# Designing a nanobody against ZapA

The target is cell division protein ZapA: MAEVTVRVNNKPYTVGCADGQEGRVQELARLFDEHVEMVVGDVGSIGEVRLFLMAALLMIDEMQDLKVQLEEQQSATARMSAGAHEMERRAAFAITDAAERLEKLVADKA

The starting nanobody, numbered sequentially along its chain: QVQLQESGGGLVQAGGSLRLSCTVSGRTYRNRVMGWFRQAAGKGREFVAAMRWRSGRTYHTDSVKGRFTISKDSAKNTMYLQMNSLKPEDTAVYYCAHSLFLWILISGDDIANWGQGTQVTVSS

Structure prediction before any mutation:
């Protein structure tokens, strides 16, 4: 078990973490602090609890927007793949049909 | 602080088109939401369109859907409102605004920074 001190809104906080995770916790705290700075820039200095709540809401809102964006991209990719497969299937059918017509024509001449 | 400057307003015939610009200066954040409001003479400000800056996802009020398009140029830190098929009812002062949250922007409440507005007049 390890402890790491992080700084958010220019104040220190001690957070417990697993051994070897100190660097990751520092990086996550830095990212959180960026969101806290956005809130301070927009609404000014407010109480710490409200400040962190708004920063958390901002992060969750961004996360949900990214989830929707990801789902839309996954759906678009699936439709493009299905469309490409259907075009391949139709092309294969057309080639087979043309080949059968040519074979019949050649056989009739024989 | 964020500063907003609208431009591109003017007089246009019904059925015409106009493009508004909103240049953002000062401190900017990648996660902000930007939008357009309008205010007709003697009426309150009403929401027109919004865009999440990072993702580009857009939202429009029903009366302008299909006619107005909100877009951006990130390199110029500028938001646009392309207004097509303009009607006399679109006559108003148009304002740009920003917020951290979409629900705050769409409501129009608690918006700290507005631009000065640009007049759009659509003649019959």
């Amino acid at each position: 078990m390890a402890e790491v001190t992080v700084r958010v809104n220019n104040k220190p906080y001690t957070v417990g973490c697993a051994d070897g995770q100190e660097g990751r916790v520092q990086e996550l705290a830095r990212l959180f602090d960026e969101h806290v700075e956005m809130v301070v820039g927009d609404v000014g200095s407010i109480g710490e609890v409200r400040l962190f709540l708004m920063a958390a809401l901002l992060m969750i809102d961004e996360m949900q927007d990214l989830k929707v964006q990801l789902e839309e991209q996954q759906s678009a990719t699936a439709r493009m793949s299905a469309g490409a497969h259907e075009m391949e299937r139709r092309a294969a059918f057309a080639i087979t049909d043309a080949a059968e017509r040519l074979e019949k024509l050649v056989a009739d001449k024989a | 602080q964020v500063q907003l400057q609208e431009s591109g307003g003017g007089l246009v015939q019904a059925g015409g088109s106009l493009r508004l610009s909103c240049t953002v200066s000062g401190r900017t954040y990648r996660n902000r939401v930007m939008g357009w409001f309008r205010q007709a003479a003697g009426k309150g400000r009403e929401f027109v369109a919004a865009m999440r800056w990072r993702s580009g996802r857009t939202y429009h009020t029903d009366s302008v859907k299909g006619r107005f398009t909100i877009s951006k140029d990130s390199a110029k830190n500028t938001m646009y409102l392309q207004m097509n098929s303009l009607k006399p009812e679109d006559t108003a002062v148009y304002y740009c605004a920003h917020s951290l949250f979409l629900w705050i922007l769409i409501s129009g409440d608690d918006i700290a920074n507005w631009g000065q507005g640009t007049q759009v007049t659509v003649s019959s």

All structures and binding changes here are computational predictions, not laboratory observations.

## The CDR3 hydrophobic patch and CDR2 charges

What does L100R, in the binder's CDR3, do? It comes out behind the starting design in the prediction. Leucine rests against ZapA's M38, V39, D42 and L58, while the arginine variant cannot be placed reliably. Despite the nearby aspartate, this mostly greasy patch probably accommodates a charge poorly.

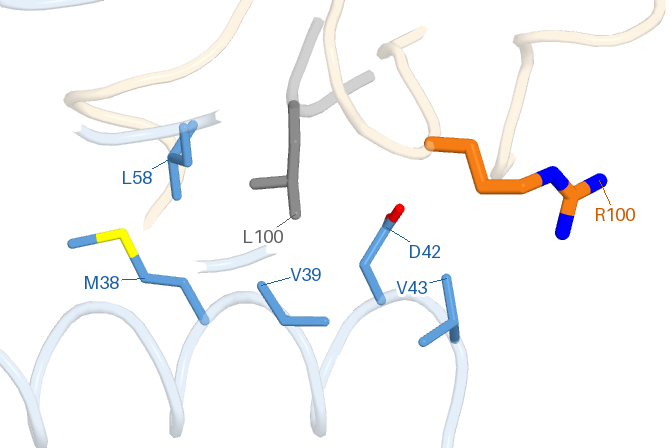
L100R overlaid on the earlier pose near ZapA's M38, D42 and L58, with the old side chain gray, the new orange and target residues blue. In every panel, a dashed line is a polar contact in that particular model; a bond that most other predictions lack is treated as absent in the text.

What about L100Y, together with R52K in CDR2? This is a predicted gain, and the candidate becomes the running best. Lysine keeps arginine's salt bridges to ZapA's D61 and D65. Tyrosine still covers ZapA's M38, D42 and L58 and adds a backbone hydrogen bond with D42, while the V39 contact passes to binder F101.

Binder Y29 and S99 gain hydrogen bonds to ZapA's E37 and D42 respectively, though binder S55, R57 and F101 give up some contacts. The aromatic ring may seat the loops better, but neither substitution is tested alone.

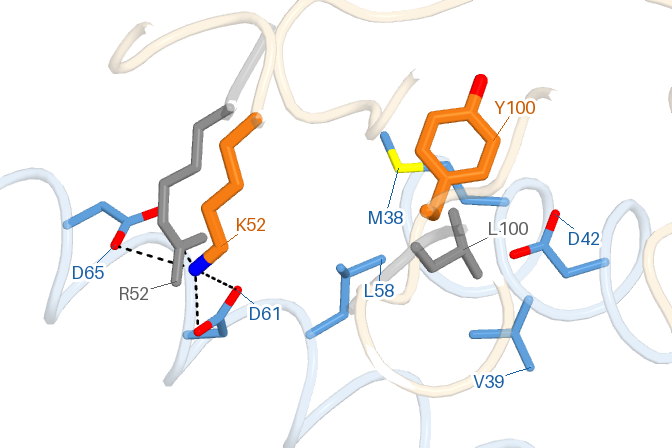
L100Y and R52K with ZapA's M38, D42, L58, D61 and D65.

Does S55T in CDR2 make a difference? It is predicted to be neutral, so the running best stays. Serine now has no steady partner, whereas threonine leans on ZapA's D65. An extra methyl group beside an acidic residue plausibly offers little.

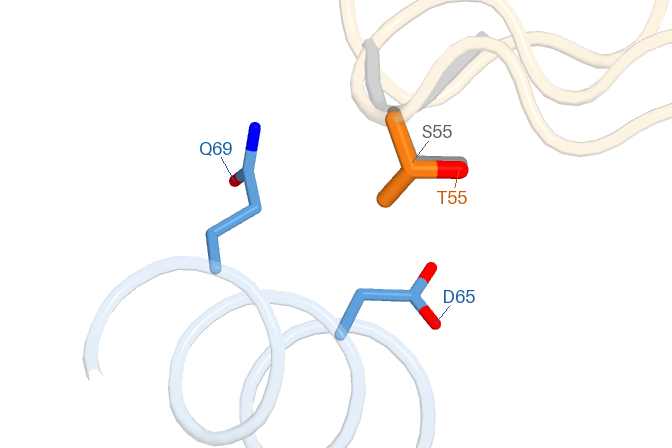
S55T beside ZapA's D65 and Q69.

## Across the three loops

How do Y29V in CDR1, K52N and R54F in CDR2, and S99K in CDR3 fare together? They give a predicted loss, with no dependable pose. Valine cannot reproduce tyrosine's hydrogen bond to ZapA's E37, and asparagine lacks the charge to pair with D61 and D65. Either could matter, but the substitutions cannot be judged separately.

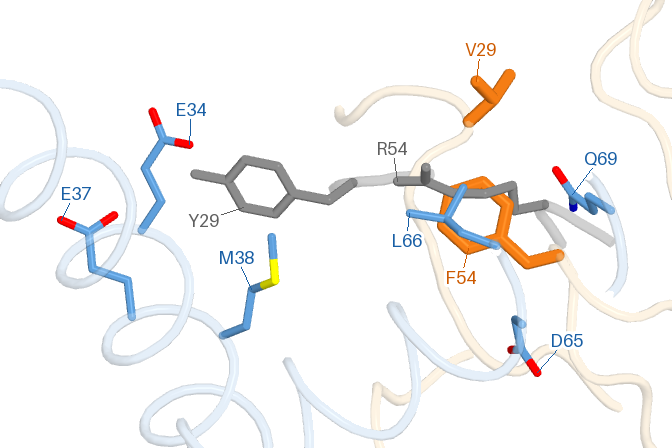
R54F and Y29V with ZapA's E34, E37, M38 and L66.

Suppose CDR3 takes S99L, Y100N, F101Y and I104L: what follows? The predicted loss is large, and the new contacts are uncertain. Binder Y100 and F101 had covered ZapA's M38, V39, M54 and L58, so making both more polar may weaken that core. Leucine at 99 also lacks serine's hydrogen-bonding hydroxyl.

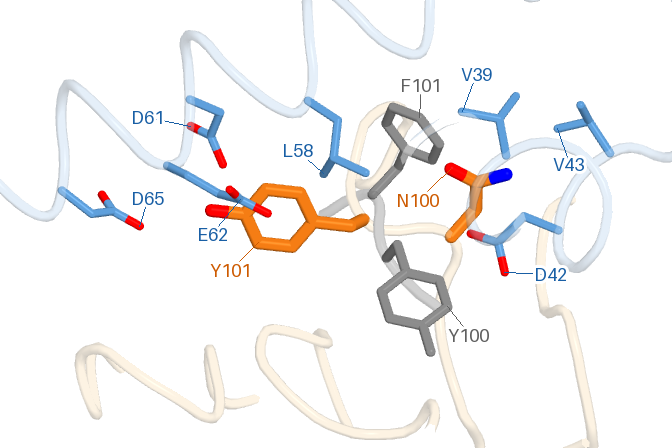
F101Y and Y100N overlaid on the earlier pose near ZapA's V39, D42 and L58.

Where do N31Y, R57H, S99T and Y100F, spread over all three loops, land? Far behind in the prediction, without a trustworthy pose. In the running best, binder N31 hydrogen-bonds to ZapA's E62 and binder R57 pairs with D65. A bulky tyrosine and a mostly uncharged histidine may serve those acids poorly.

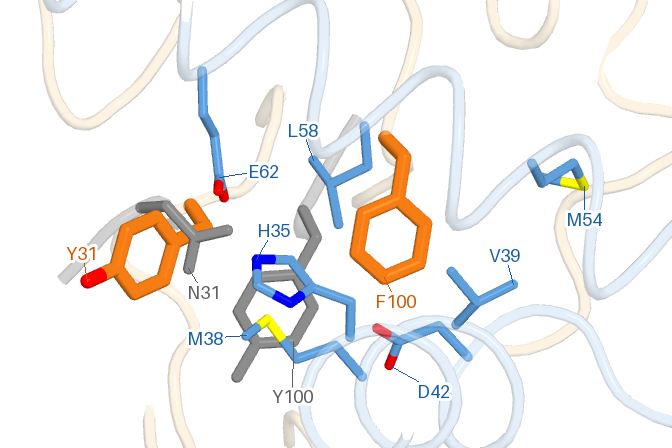
Y100F and N31Y among ZapA's H35, M38, L58 and E62.

What happens with R27Y in CDR1 and D110H in CDR3? The pair is predicted to be deleterious, and its placement is unresolved. Binder D110 only grazes ZapA's D42, but R27 forms a salt bridge with ZapA's E37. Removing that positive charge seems the likelier cost.

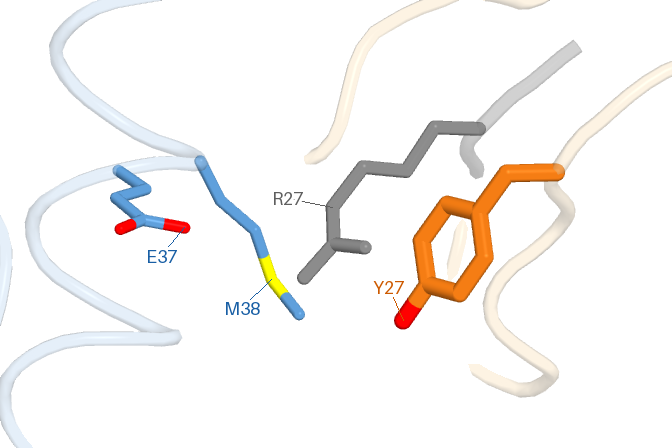
R27Y beside ZapA's E37 and M38.

## Around ZapA's M38 and D42

What if K52R and Y100L restore the starting residues, alongside S99A and I111K in CDR3? The candidate comes out behind in the prediction. Arginine keeps the salt bridges, and position 111 still has no steady contact. The pose shifts, however, and the hydrogen bonds from binder positions 99 and 100 to ZapA's D42 disappear, as does binder Y29's bond to E37. New contacts, including a salt bridge from binder R32 to ZapA's D42, apparently do not compensate.

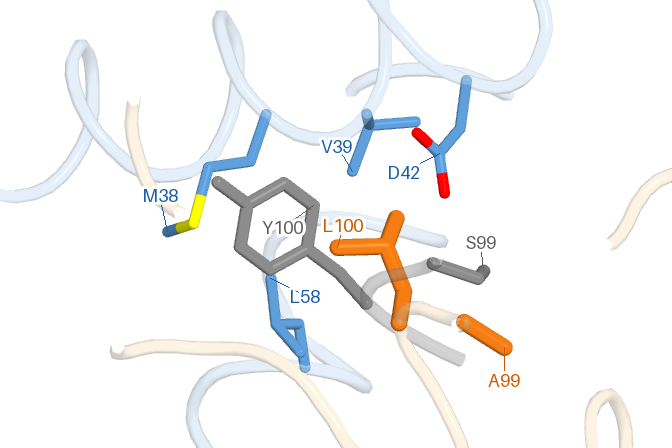
Y100L and S99A with ZapA's M38, V39, D42 and L58.

And N31M with Y100I? Here the result is a predicted loss. Isoleucine retains the backbone bond with ZapA's D42 but leaves M38, and methionine loses asparagine's hold on M38 and E62. Binder R32 picks up both, yet binder R27 and Y29 lose their polar links to ZapA's E37. A loosened CDR1 may explain the outcome.

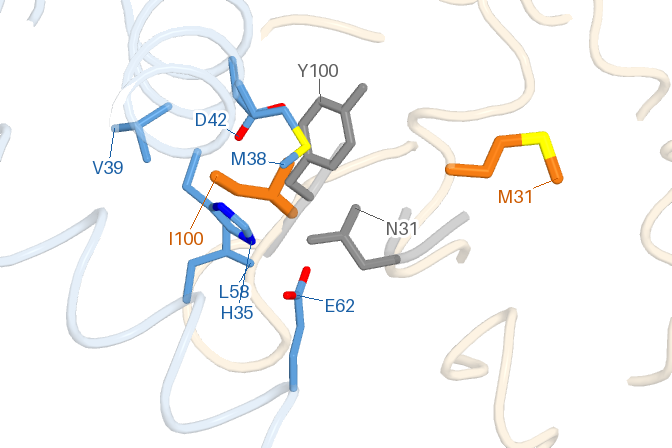
Y100I and N31M near ZapA's M38, D42, L58 and E62.

How does the combination R57K, S99Y, Y100S and F101I compare? It is predicted to be strongly deleterious. No reliable structure emerges, but replacing the rings at binder positions 100 and 101 with smaller side chains probably leaves ZapA's hydrophobic patch poorly covered.

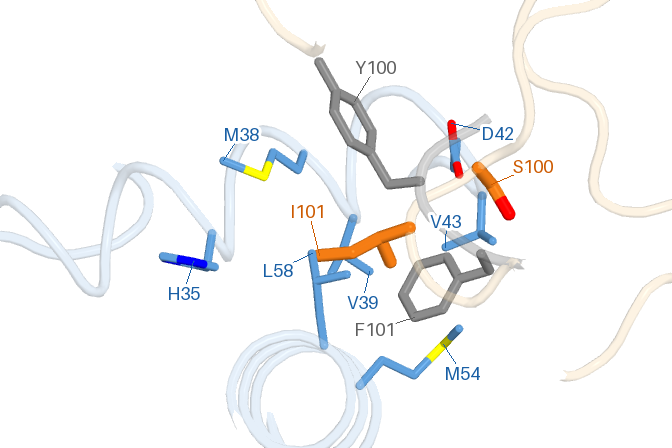
F101I and Y100S overlaid on the earlier pose near ZapA's M38, V39, M54 and L58.

## CDR3 and its flanks

Further along CDR3, what comes of I104F, L105I, D109S and D110E? This candidate comes out ahead in the prediction, and all four substitutions enter the running best. Isoleucine at 104 merely brushed ZapA's D42 and V43, whereas phenylalanine settles against V43 and M54, although binder Y100 loses its packing against D42. Binder positions 105 and 109 make no steady contact and 110 stays marginal. Wider hydrophobic coverage is thus a plausible explanation, though I104F is not isolated.

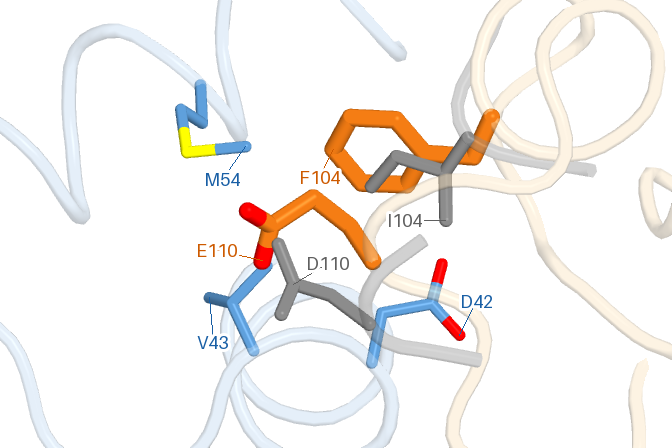
I104F and D110E with ZapA's D42, V43 and M54.

On this background, what do K52R, Y100L, E110D and I111L bring? They bring a predicted loss. Arginine and leucine preserve the main local contacts, and positions 110 and 111 remain peripheral. Although CDR2 gains contacts, binder Y29 and S99 lose their hydrogen bonds to ZapA's E37 and D42. The earlier candidate restoring R52 and L100 lost these too, suggesting that the K52 and Y100 pairing helps position other residues.

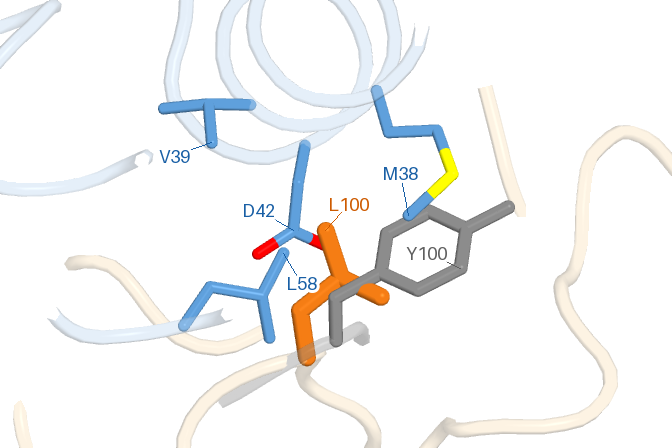
Y100L among ZapA's M38, V39, D42 and L58.

What should we expect from K52I, R54Y, Y100F and A112N? The prediction puts them far behind, with no clear binding arrangement. Binder R54 and A112 only skimmed the target, and phenylalanine keeps a ring at 100. Suspicion falls on isoleucine, which cannot replace lysine's salt bridges to ZapA's D61 and D65.

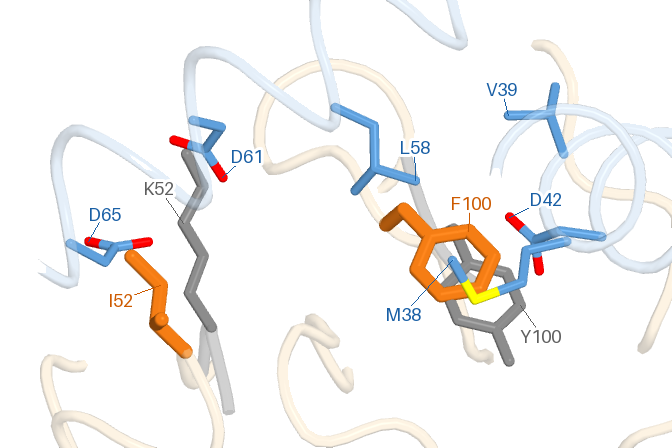
Y100F and K52I with ZapA's M38, L58, D61 and D65.

Which way do K52G, Y100L, L102A and E110D move things? Toward a large predicted loss, and the pose is uncertain. Binder L102 and E110 had little or no target contact. Glycine removes the charge facing ZapA's D61 and D65 and may loosen CDR2, while leucine removes the ring over M38 and L58.

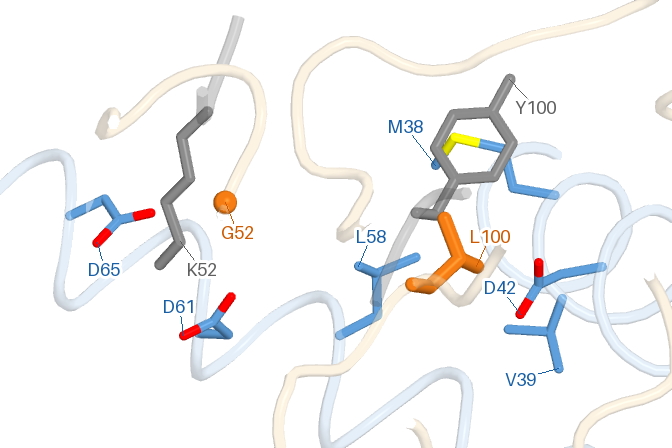
Y100L and K52G near ZapA's M38, L58, D61 and D65.

How about Y29F, H98R, Y100Q and N113T? Together they are predicted to be strongly deleterious, and their contacts cannot be assigned. Binder H98 and N113 lay at the fringe, by ZapA's D42 and G41. More plausibly, the cost comes from deleting the Y29 hydroxyl near ZapA's E37 and putting polar glutamine on the hydrophobic patch.

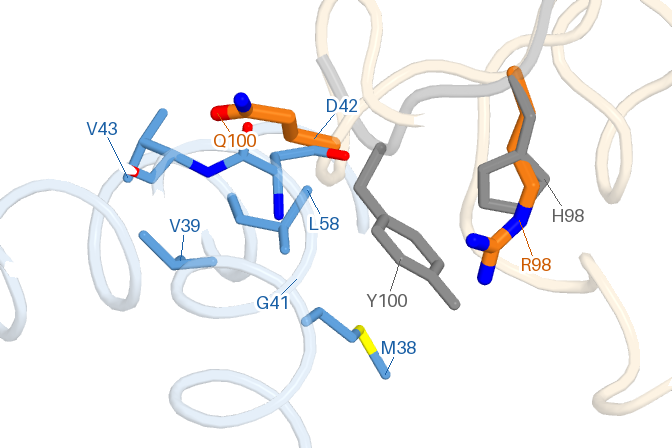
Y100Q and H98R overlaid on the earlier pose near ZapA's M38, G41, D42 and L58.

What does S99K do by itself? It is predicted to be beneficial and is carried forward. Serine hydrogen-bonded to ZapA's D42, whereas lysine lies along that residue and bonds to its backbone, with no salt bridge modelled. Binder Y100 regains packing on D42, binder F101 adds a backbone hydrogen bond with it, and binder Y29 rests against ZapA's E37. Lysine's reach appears to tighten the fit, a benefit hidden when it came with Y29V, K52N and R54F.

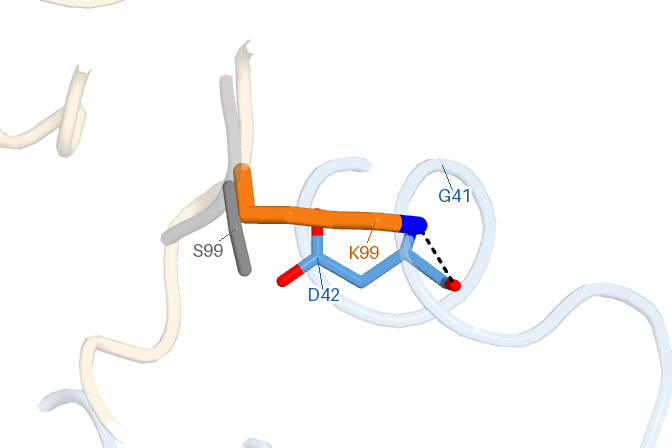
S99K beside ZapA's G41 and D42.

## The whole interface

The overall best carries R52K, S99K, L100Y, I104F, L105I, D109S and D110E. It comes out far ahead of the start in the prediction, with an interface modelled at moderate confidence.

Its sequence is: QVQLQESGGGLVQAGGSLRLSCTVSGRTYRNRVMGWFRQAAGKGREFVAAMKWRSGRTYHTDSVKGRFTISKDSAKNTMYLQMNSLKPEDTAVYYCAHKYFLWFIISGSEIANWGQGTQVTVSS

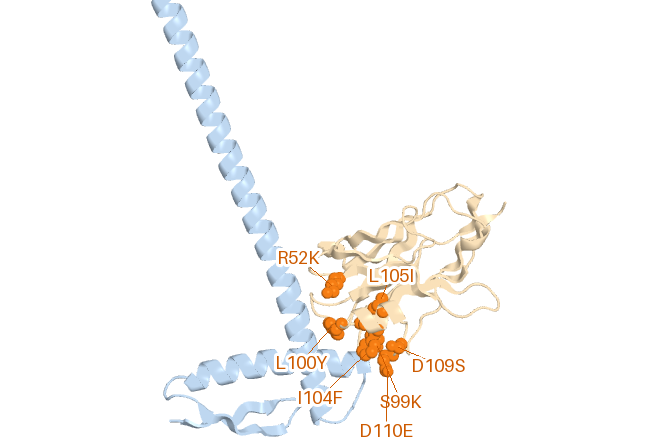
The final complex, with ZapA pale blue, the nanobody pale orange and side chains that differ from the start as orange spheres.

So what does ZapA want? The predictions favor aromatic side chains at binder positions 100, 101 and 104, covering ZapA's helical patch of M38, V39, V43, M54 and L58, with binder K99 against D42. Around this core they favor partners for ZapA's acids: binder R27 and Y29 for E37, N31 for E62, K52 for D61 and D65, and R57 for D65.

They disfavor arginine at binder position 100. On the weaker evidence of combined substitutions, they also disfavor non-aromatic polar residues there, uncharged residues at 27 or 52, and giving up the hydrogen bonds at 29 and 31.